The target is KdsC, a 3-deoxy-D-manno-octulosonate 8-phosphate phosphatase from Planctomycetota. Its site consists of an exposed β-strand edge together with the neighboring loops and helices.

Target sequence: MPVSSDSDHSVAQPIQCILSDVDGVMTDGRIIYDSAGAETKQFHVRDGLGIKLWMQAGFPFGIITARNSPMVERRAVELGISHVSQGSGDKLQRALEILPEWGCELSSVCYIGDDLPDVPVMRRVGLAVAPADAAADVRNVAHWVLSSSGGHGAVRETIERLLRAKSLWSAAEASA

The starting design is a 67-residue minibinder: MNYKIHYKLYNPDGNPVISVHVDFKGMTEEEVLEYFKELYKELKADGLVSSDFDEFFEEIKEQLENQ

Predicted structure:
């Protein structure tokens, strides 16, 4: 019989939406330029399926990043991600602008972050999540520290843990 | 030259697919417009957006002019 912990259930029950950083969460945090000087990013395909399953279960997923990259918007469109915010200097303020569109409060938010600009929003959300290789100060404020590193399935791991704790993983698995 | 742009993308049926906020810092209006030309070209190649680039681009221009 598959199990989720009782603590996971109580933590996950109020969560209705996910906001995620990109660099160091959906990617491994490297800034990559090709020989023509164009920036590139490496996303993980398992995160992509995870995000689709989260949204198919009826929950929004959004991106808040301080950087500005057309590749992020392309990835978001590919996955059908509900909201993208780029170039954001104040991630908490941007989260507060997004959430009314979803009918969500901060207490219903899972936020996935890896570095110091994420800390103000991570302190305020119902569930703060950090990849295994997140900065130490970020891991210290997170409710969940993942076994996956950024760019290596961290978003997927978060979503699996949430859907299992909500008793929604069997249905998500069947629809994949 | 700091700009704040908010836009939505629509599928060919006219339904919204994504809401986007982009903050540009230290860029000219021309650089911001080029960003959107390249983005739309890529998204159109994937078949995910409507064919009416001119309406999208004029909306972006209006937002730039109002800042």
């Amino acid at each position: 019989m598959p199990v989720s912990s009782d603590s996971d259930h109580s933590v996950a029950q109020p969560i209705q939406c996910i906001l995620s950083d990109v660099d160091g969460v959906m990617t491994d945090g490297r800034i990559i330029y090709d020989s023509a000087g164009a920036e590139t990013k490496q996303f993980h395909v398992r995160d992509g399926l995870g995000i689709k399953l989260w949204m198919q279960a009826g929950f929004p997923f959004g991106i808040i990043t301080a950087r500005n990259s057309p590749m992020v918007e392309r990835r978001a469109v590919e996955l059908g991600i509900s909201h993208v915010s780029q170039g954001s200097g104040d991630k908490l303020q941007r989260a507060l602008e997004i959430l009314p569109e979803w009918g969500c409060e901060l207490s219903s938010v899972c936020y996935i972050g890896d570095d110091l600009p994420d800390v103000p929003v991570m302190r305020r959300v119902g569930l703060a999540v950090a990849p295994a290789d997140a900065a130490a100060d970020v891991r210290n404020v997170a409710h969940w520290v993942l076994s996956s590193s950024g760019g290596h399935g961290a978003v997927r791991e978060t979503i699996e843990r949430l859907l299992r704790a909500k008793s929604l993983w069997s249905a998500a698995e069947a629809s994949a | 030259m700091n700009y704040k742009i908010h836009y939505k993308l629509y599928n060919p049926d006219g339904n919204p697919v994504i809401s986007v906020h982009v903050d540009f810092k230290g860029m000219t209006e021309e650089e911001v417009l080029e960003y959107f030309k390249e983005l739309y070209k890529e998204l159109k190649a994937d078949g995910l957006v409507s064919s009416d680039f001119d309406e999208f681009f004029e909306e972006i221009k209006e937002q730039l002019e109002n800042q």

All structures and binding outcomes here are predictions from modeled interfaces, not measurements. Each design is compared with the baseline, the best design up to that point.

At the start, the binder's second strand pairs with the target, with the backbones of Ser19, His21 and Asp23 hydrogen-bonding to those of target Ser82, Val84 and Gln86. The binder's first helix lies against the target helix that carries Pro70, Glu73, Arg74 and Val77.

Design 1 mutates binder isoleucine 18 to valine. In the second strand, Ile18 rests against target Ala76, Val77, Ile81 and Val84. The mutation is predicted to be tolerated, and the baseline stays as it is. Val18 retains only the Val84 contact, and binder Leu43 leaves target Val77, which suggests that some of this packing is dispensable.

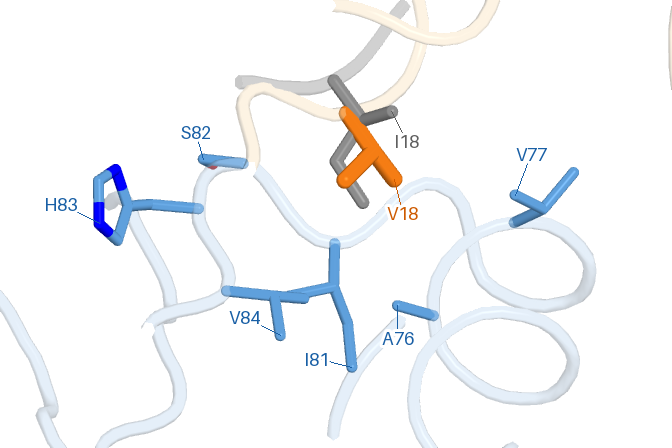
Isoleucine 18 (gray) to valine (orange), with target Ala76, Val77, Ile81 and Val84 in blue. The close-ups each come from a single predicted structure, whose polar contacts are dashed; the text counts only contacts that most of the models share.

Design 2 changes lysine 4 to arginine in the binder's first strand, where Lys4 lies near the like charge of target Arg94. Computed binding is essentially unchanged, and lysine is kept. Arg4 forms a salt bridge with target Glu97 but remains close to Arg94, so the new attraction probably leaves the repulsion unresolved.

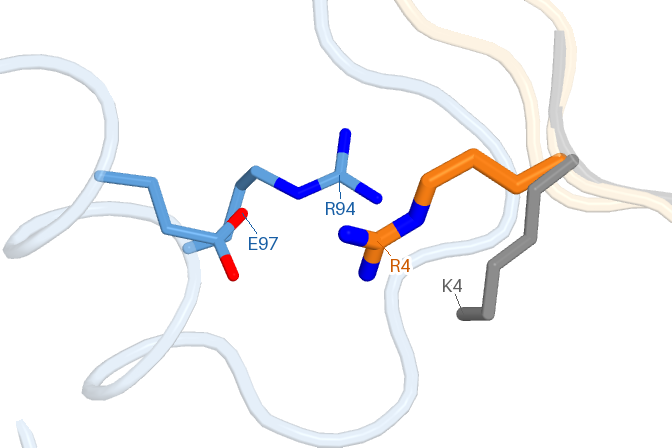
Lysine 4 to arginine, with target Arg94 and Glu97.

Design 3 combines proline 16 to lysine, isoleucine 18 to valine, histidine 21 to lysine and valine 22 to threonine. Binder Pro16, in a loop, has no stable target contact. Along the second strand, Ile18 covers the hydrophobic patch around target Val77, His21 lies against target His83, Ser85 and Arg94, and Val22 grazes target Asn68, Glu73 and Gln86. The design ranks higher, and all four mutations enter the baseline.

Lys21 keeps the strand pairing and the His83 contact while adding a salt bridge to target Glu101, and Thr22 hydrogen-bonds to target Gln86. Val18 now meets target Ala76, Val77, Gly80 and Ile81, whereas Lys16 only brushes Gly80. The new polar contacts plausibly contribute, although no single mutation can be credited.

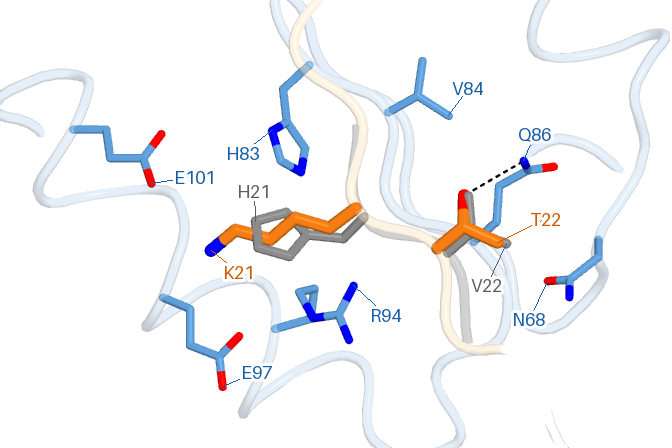
Histidine 21 to lysine and valine 22 to threonine, with target His83, Gln86, Arg94 and Glu101.

Design 4 mutates leucine 9 to isoleucine, valine 18 to serine, aspartate 23 to asparagine and tyrosine 35 to glutamate. Binder Leu9, in the first strand, and Val18 both touch target Val77. Asp23 forms a salt bridge with target Arg94, while Tyr35, in the first helix, contacts target Pro70 and hydrogen-bonds to Glu73. Computed binding goes down sharply, and the set is discarded. No reliable bound arrangement emerges, so new contacts cannot be assigned. Lost hydrophobic surface, a neutralized Asp23 and a negative charge near target Glu73 are all possible causes.

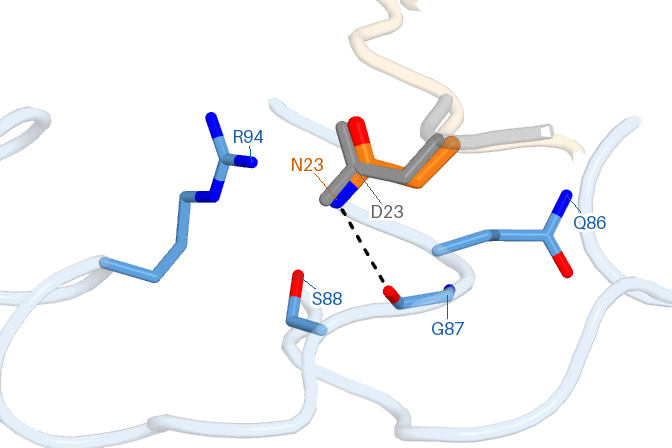
Aspartate 23 to asparagine, with target Gln86, Gly87, Ser88 and Arg94.

Design 5 carries asparagine 11 to alanine, lysine 21 to threonine, threonine 22 to tyrosine and lysine 37 to glutamate. Binder Asn11, in a loop, and Lys37, in the first helix, make no lasting target contact, whereas Lys21 and Thr22 engage target Glu101 and Gln86. The design ranks about level with the baseline and is not adopted. Thr21 hydrogen-bonds to target His83 and touches Arg94, and Tyr22 hydrogen-bonds to target Asn68 while resting on Gln86. These interactions may make up for those lost.

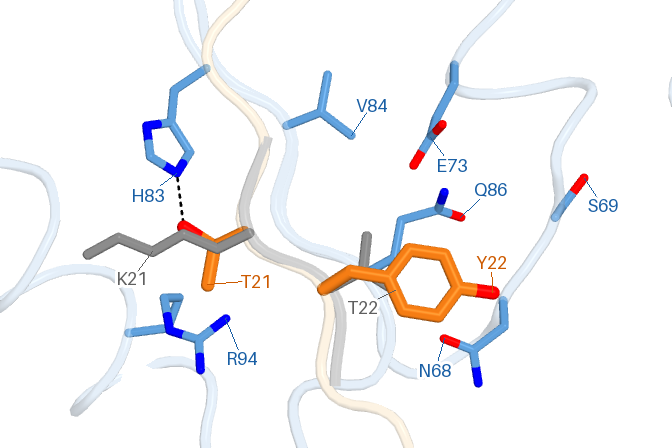
Lysine 21 to threonine and threonine 22 to tyrosine, with target Asn68, His83, Gln86 and Arg94.

Design 6 changes valine 18 to glutamine, serine 19 to asparagine, lysine 21 to tryptophan and glutamate 42 to aspartate. In the baseline, Val18 sits on the hydrophobic patch, Ser19 pairs with the target strand, Lys21 reaches target Glu101, and Glu42, in the first helix, skims target Arg74. The combination is predicted to be damaging and is dropped. Gln18 hydrogen-bonds to the backbone of target Ala76 and Ile81, and Trp21 spreads over target His83, Ser85, Arg94 and Ile98. Asn19 and Asp42 behave like their predecessors. A polar group on the patch or the missing Glu101 salt bridge could be responsible.

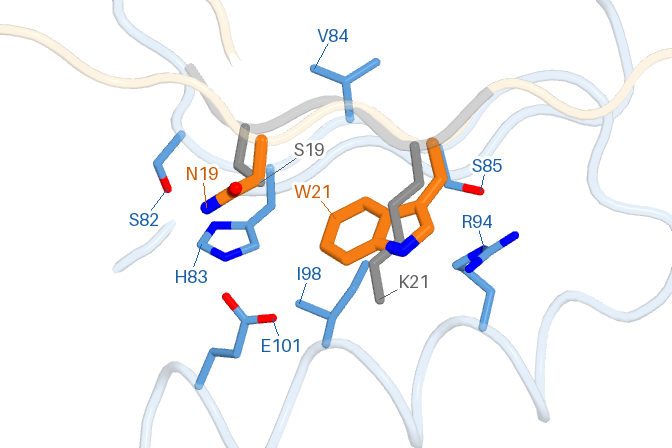
Lysine 21 to tryptophan and serine 19 to asparagine, with target Ser82, His83, Ser85, Arg94 and Ile98.

Design 7 mutates leucine 43 to lysine in the binder's first helix, where Leu43 leans on target Arg74. It ranks lower, so leucine stays. Lys43 forms a salt bridge with target Glu73, but binder Tyr35 loses its contacts with both Glu73 and Pro70. The lysine appears to displace a more useful partner.

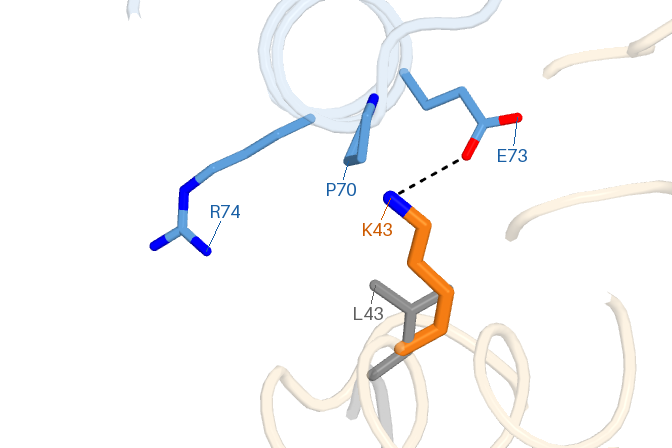
Leucine 43 to lysine, with the old binder laid onto the new pose beside target Pro70, Glu73 and Arg74.

Design 8 takes binder threonine 22 to arginine. Thr22 lies against target Gln86 and hydrogen-bonds to it. The mutation is predicted to be severely damaging and is not kept. Arg22 still touches Gln86, hydrogen-bonds to target Asn68 and forms a salt bridge with Glu73, which loses its packing with binder Tyr35. Bulk alone is an unlikely cause, since tyrosine is accommodated here in design 5. The cost may instead come from partly burying a charge beside Glu73.

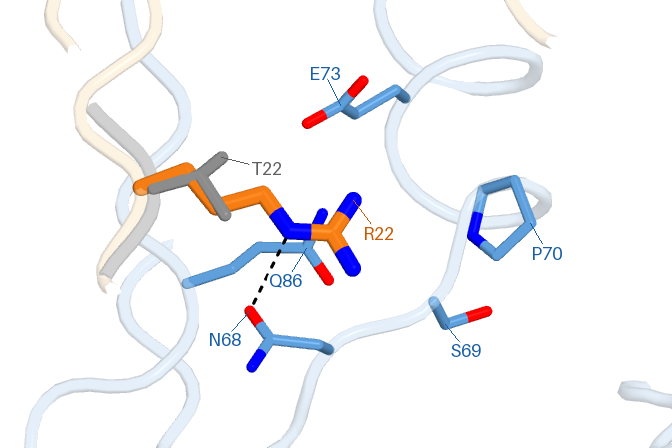
Threonine 22 to arginine, with target Asn68, Glu73 and Gln86.

Design 9 changes binder valine 18 to phenylalanine, replacing a side chain that contacts target Ala76, Val77, Gly80 and Ile81. Computed binding goes down, and the baseline stands. Phe18 reaches only Val77 and Ile81. Binder Lys21 also loses its packing with target His83, and the hydrogen bond from binder Thr22 shifts from target Gln86 to Glu73, suggesting that the ring disturbs the fit of the strand.

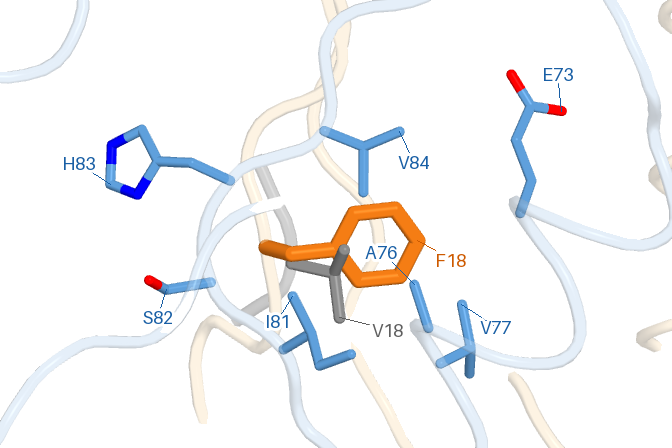
Valine 18 to phenylalanine, with target Ala76, Val77, Ile81 and His83.

Design 10 mutates valine 20 to arginine in the middle of the binder's paired strand, where Val20 rests on target Val84. The design ranks far lower and is set aside. Arg20 keeps that contact, adding a salt bridge to target Glu73 and a hydrogen bond to the Ile81 backbone. However, binder Leu9 and Val18 both lose hold of target Val77, so the long, charged side chain probably disrupts the hydrophobic cluster.

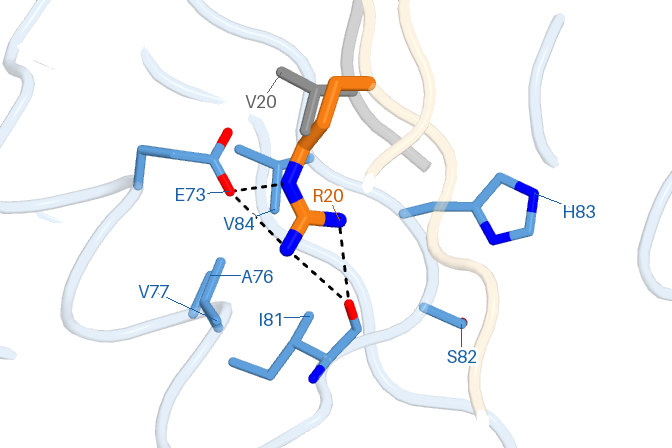
Valine 20 to arginine, with target Glu73, Val77, Ile81 and Val84.

Design 11 changes phenylalanine 24 to histidine. Phe24, in the binder's second strand, makes only glancing contact with target Asn68. Computed binding goes down, so phenylalanine remains. His24 is similarly peripheral, but binder Thr22 loses its contacts with target Gln86, and binder Tyr7 its packing with target Glu73. Phe24 may help to hold these interface residues in place.

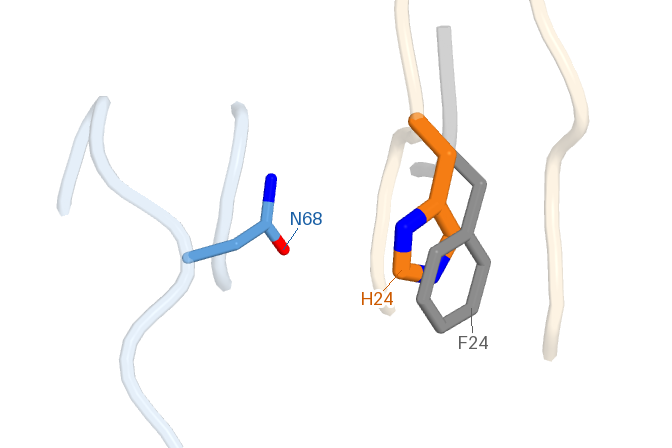
Phenylalanine 24 to histidine, with target Asn68.

Design 12 mutates glutamate 42 to serine in the binder's first helix, where Glu42 scarcely reaches target Arg74. This is predicted to be advantageous, and Ser42 joins the baseline. The serine is just as marginal to Arg74 and no other contact changes, so the contacts do not explain the gain.

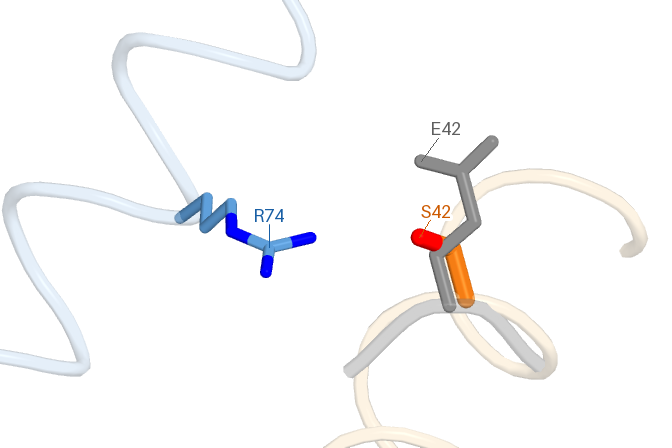
Glutamate 42 to serine, with target Arg74.

Design 13 takes binder valine 18 to methionine, on the patch formed by target Ala76, Val77, Gly80 and Ile81. It ranks lower, and valine is retained. Met18 keeps Ala76 and Val77 but trades the other contacts for target Glu73 and Val84. Binder Leu9 leaves Val77, and binder Thr22 loses its hydrogen bond to target Gln86. As with phenylalanine, a longer reach seems to unsettle neighboring contacts.

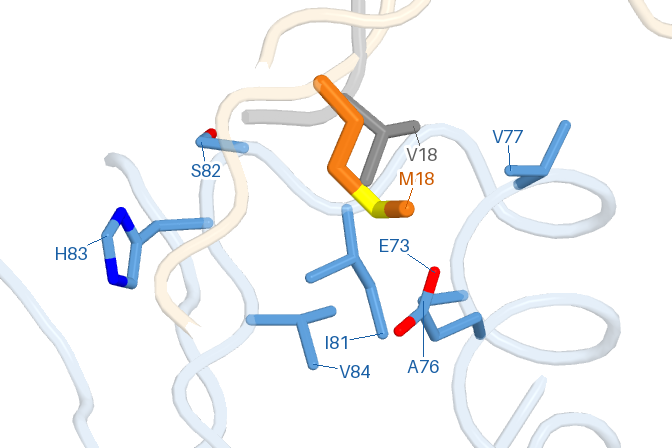
Valine 18 to methionine, with target Glu73, Ala76, Val77 and Val84.

Design 14 changes binder serine 19 to asparagine. Ser19 makes backbone hydrogen bonds with target Ser82, His83 and Val84. The mutation is predicted to be tolerated but is not carried forward. Asn19 makes the same bonds, probably because they depend little on the side chain.

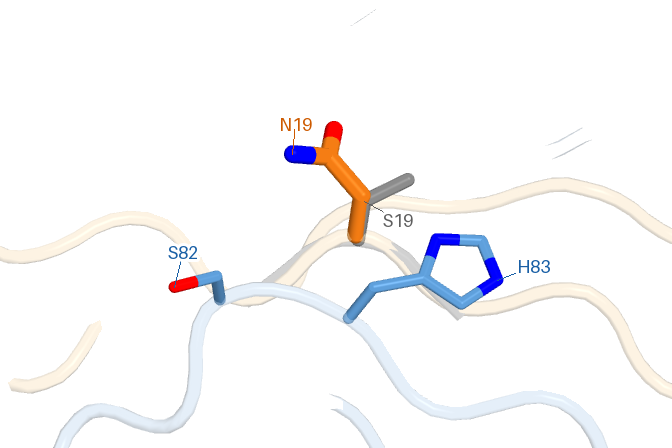
Serine 19 to asparagine, with target Ser82 and His83.

Design 15 mutates serine 51 to asparagine, at a binder loop position with no persistent target contact. Computed binding goes up, and this design becomes the baseline. Asn51 also stays off the target, but nearby binder Val49 now meets target Val77, which points to an indirect effect on the shape of the loop.

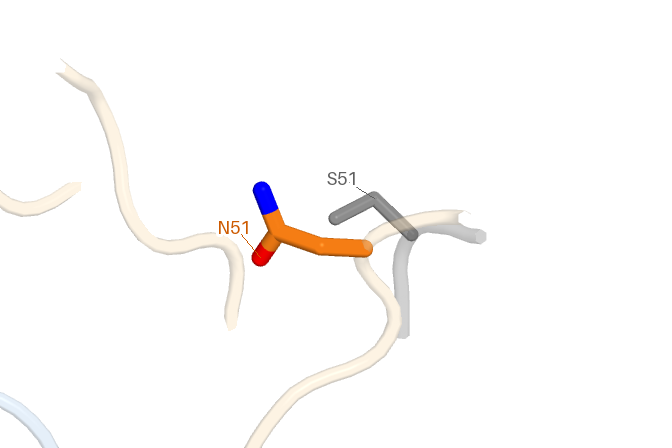
Serine 51 to asparagine, with no target residue close enough to be drawn.

Design 16 applies lysine 4 to arginine to the current baseline, in which Lys4 still lies near target Arg94. The ranking hardly moves, and the baseline is unchanged. Arg4 again forms a salt bridge with target Glu97, and binder Ser42 gains a hydrogen bond to target Arg74. These contacts may be worth little, and the like charge beside Arg94 persists.

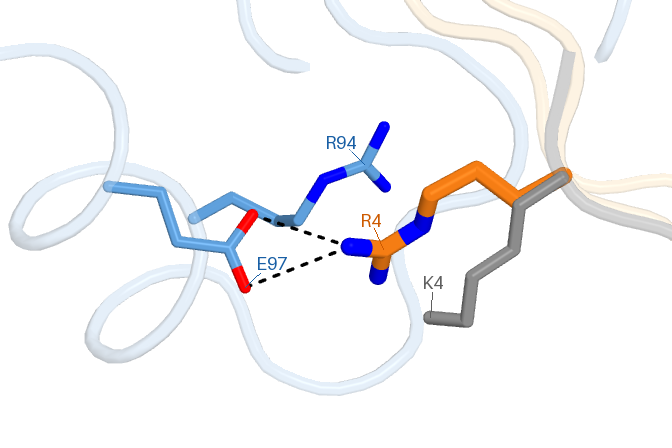
Lysine 4 to arginine, beside target Arg94 and Glu97.

The best design overall is design 15, which ranks far higher than the start and has a confidently predicted interface. It carries proline 16 to lysine, isoleucine 18 to valine, histidine 21 to lysine, valine 22 to threonine, glutamate 42 to serine and serine 51 to asparagine.

Final sequence: MNYKIHYKLYNPDGNKVVSVKTDFKGMTEEEVLEYFKELYKSLKADGLVSNDFDEFFEEIKEQLENQ

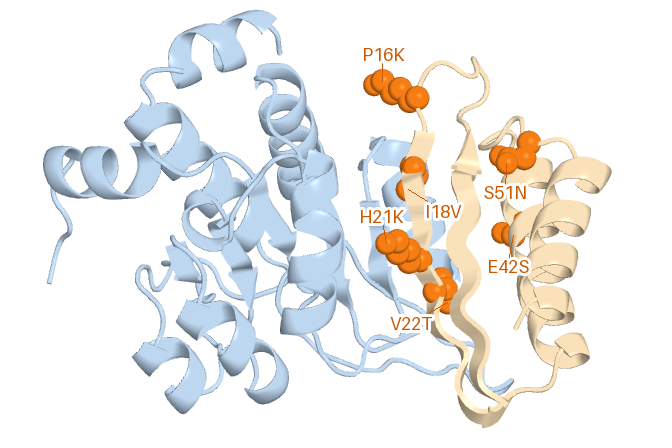
The final complex, with the target in pale blue, the binder in pale orange and side chains that differ from the start as orange spheres.

The predictions favor a binder that pairs with the target strand through the backbone of positions 19, 21 and 23. They prefer compact, branched hydrophobic residues alongside, with valine or isoleucine at 18 and valine at 20, while binder Leu9 and Val49 help to cover target Val77. In the best design, binder Lys21, Thr22 and Asp23 meet target Glu101, Gln86 and Arg94, respectively, although Thr21 with Tyr22 is tolerated. Binder Tyr7 and Tyr35 engage target Glu73, and binder Leu43 and Asp46 engage target Arg74. At the binder's margins, Phe24, Ser42 and Asn51 are favored despite little or no direct contact.

The predictions disfavor phenylalanine or methionine at binder position 18, and long, positively charged side chains at 20, 22 and 43. Each of those charged residues gains a salt bridge to target Glu73, yet existing packing is lost and computed binding goes down.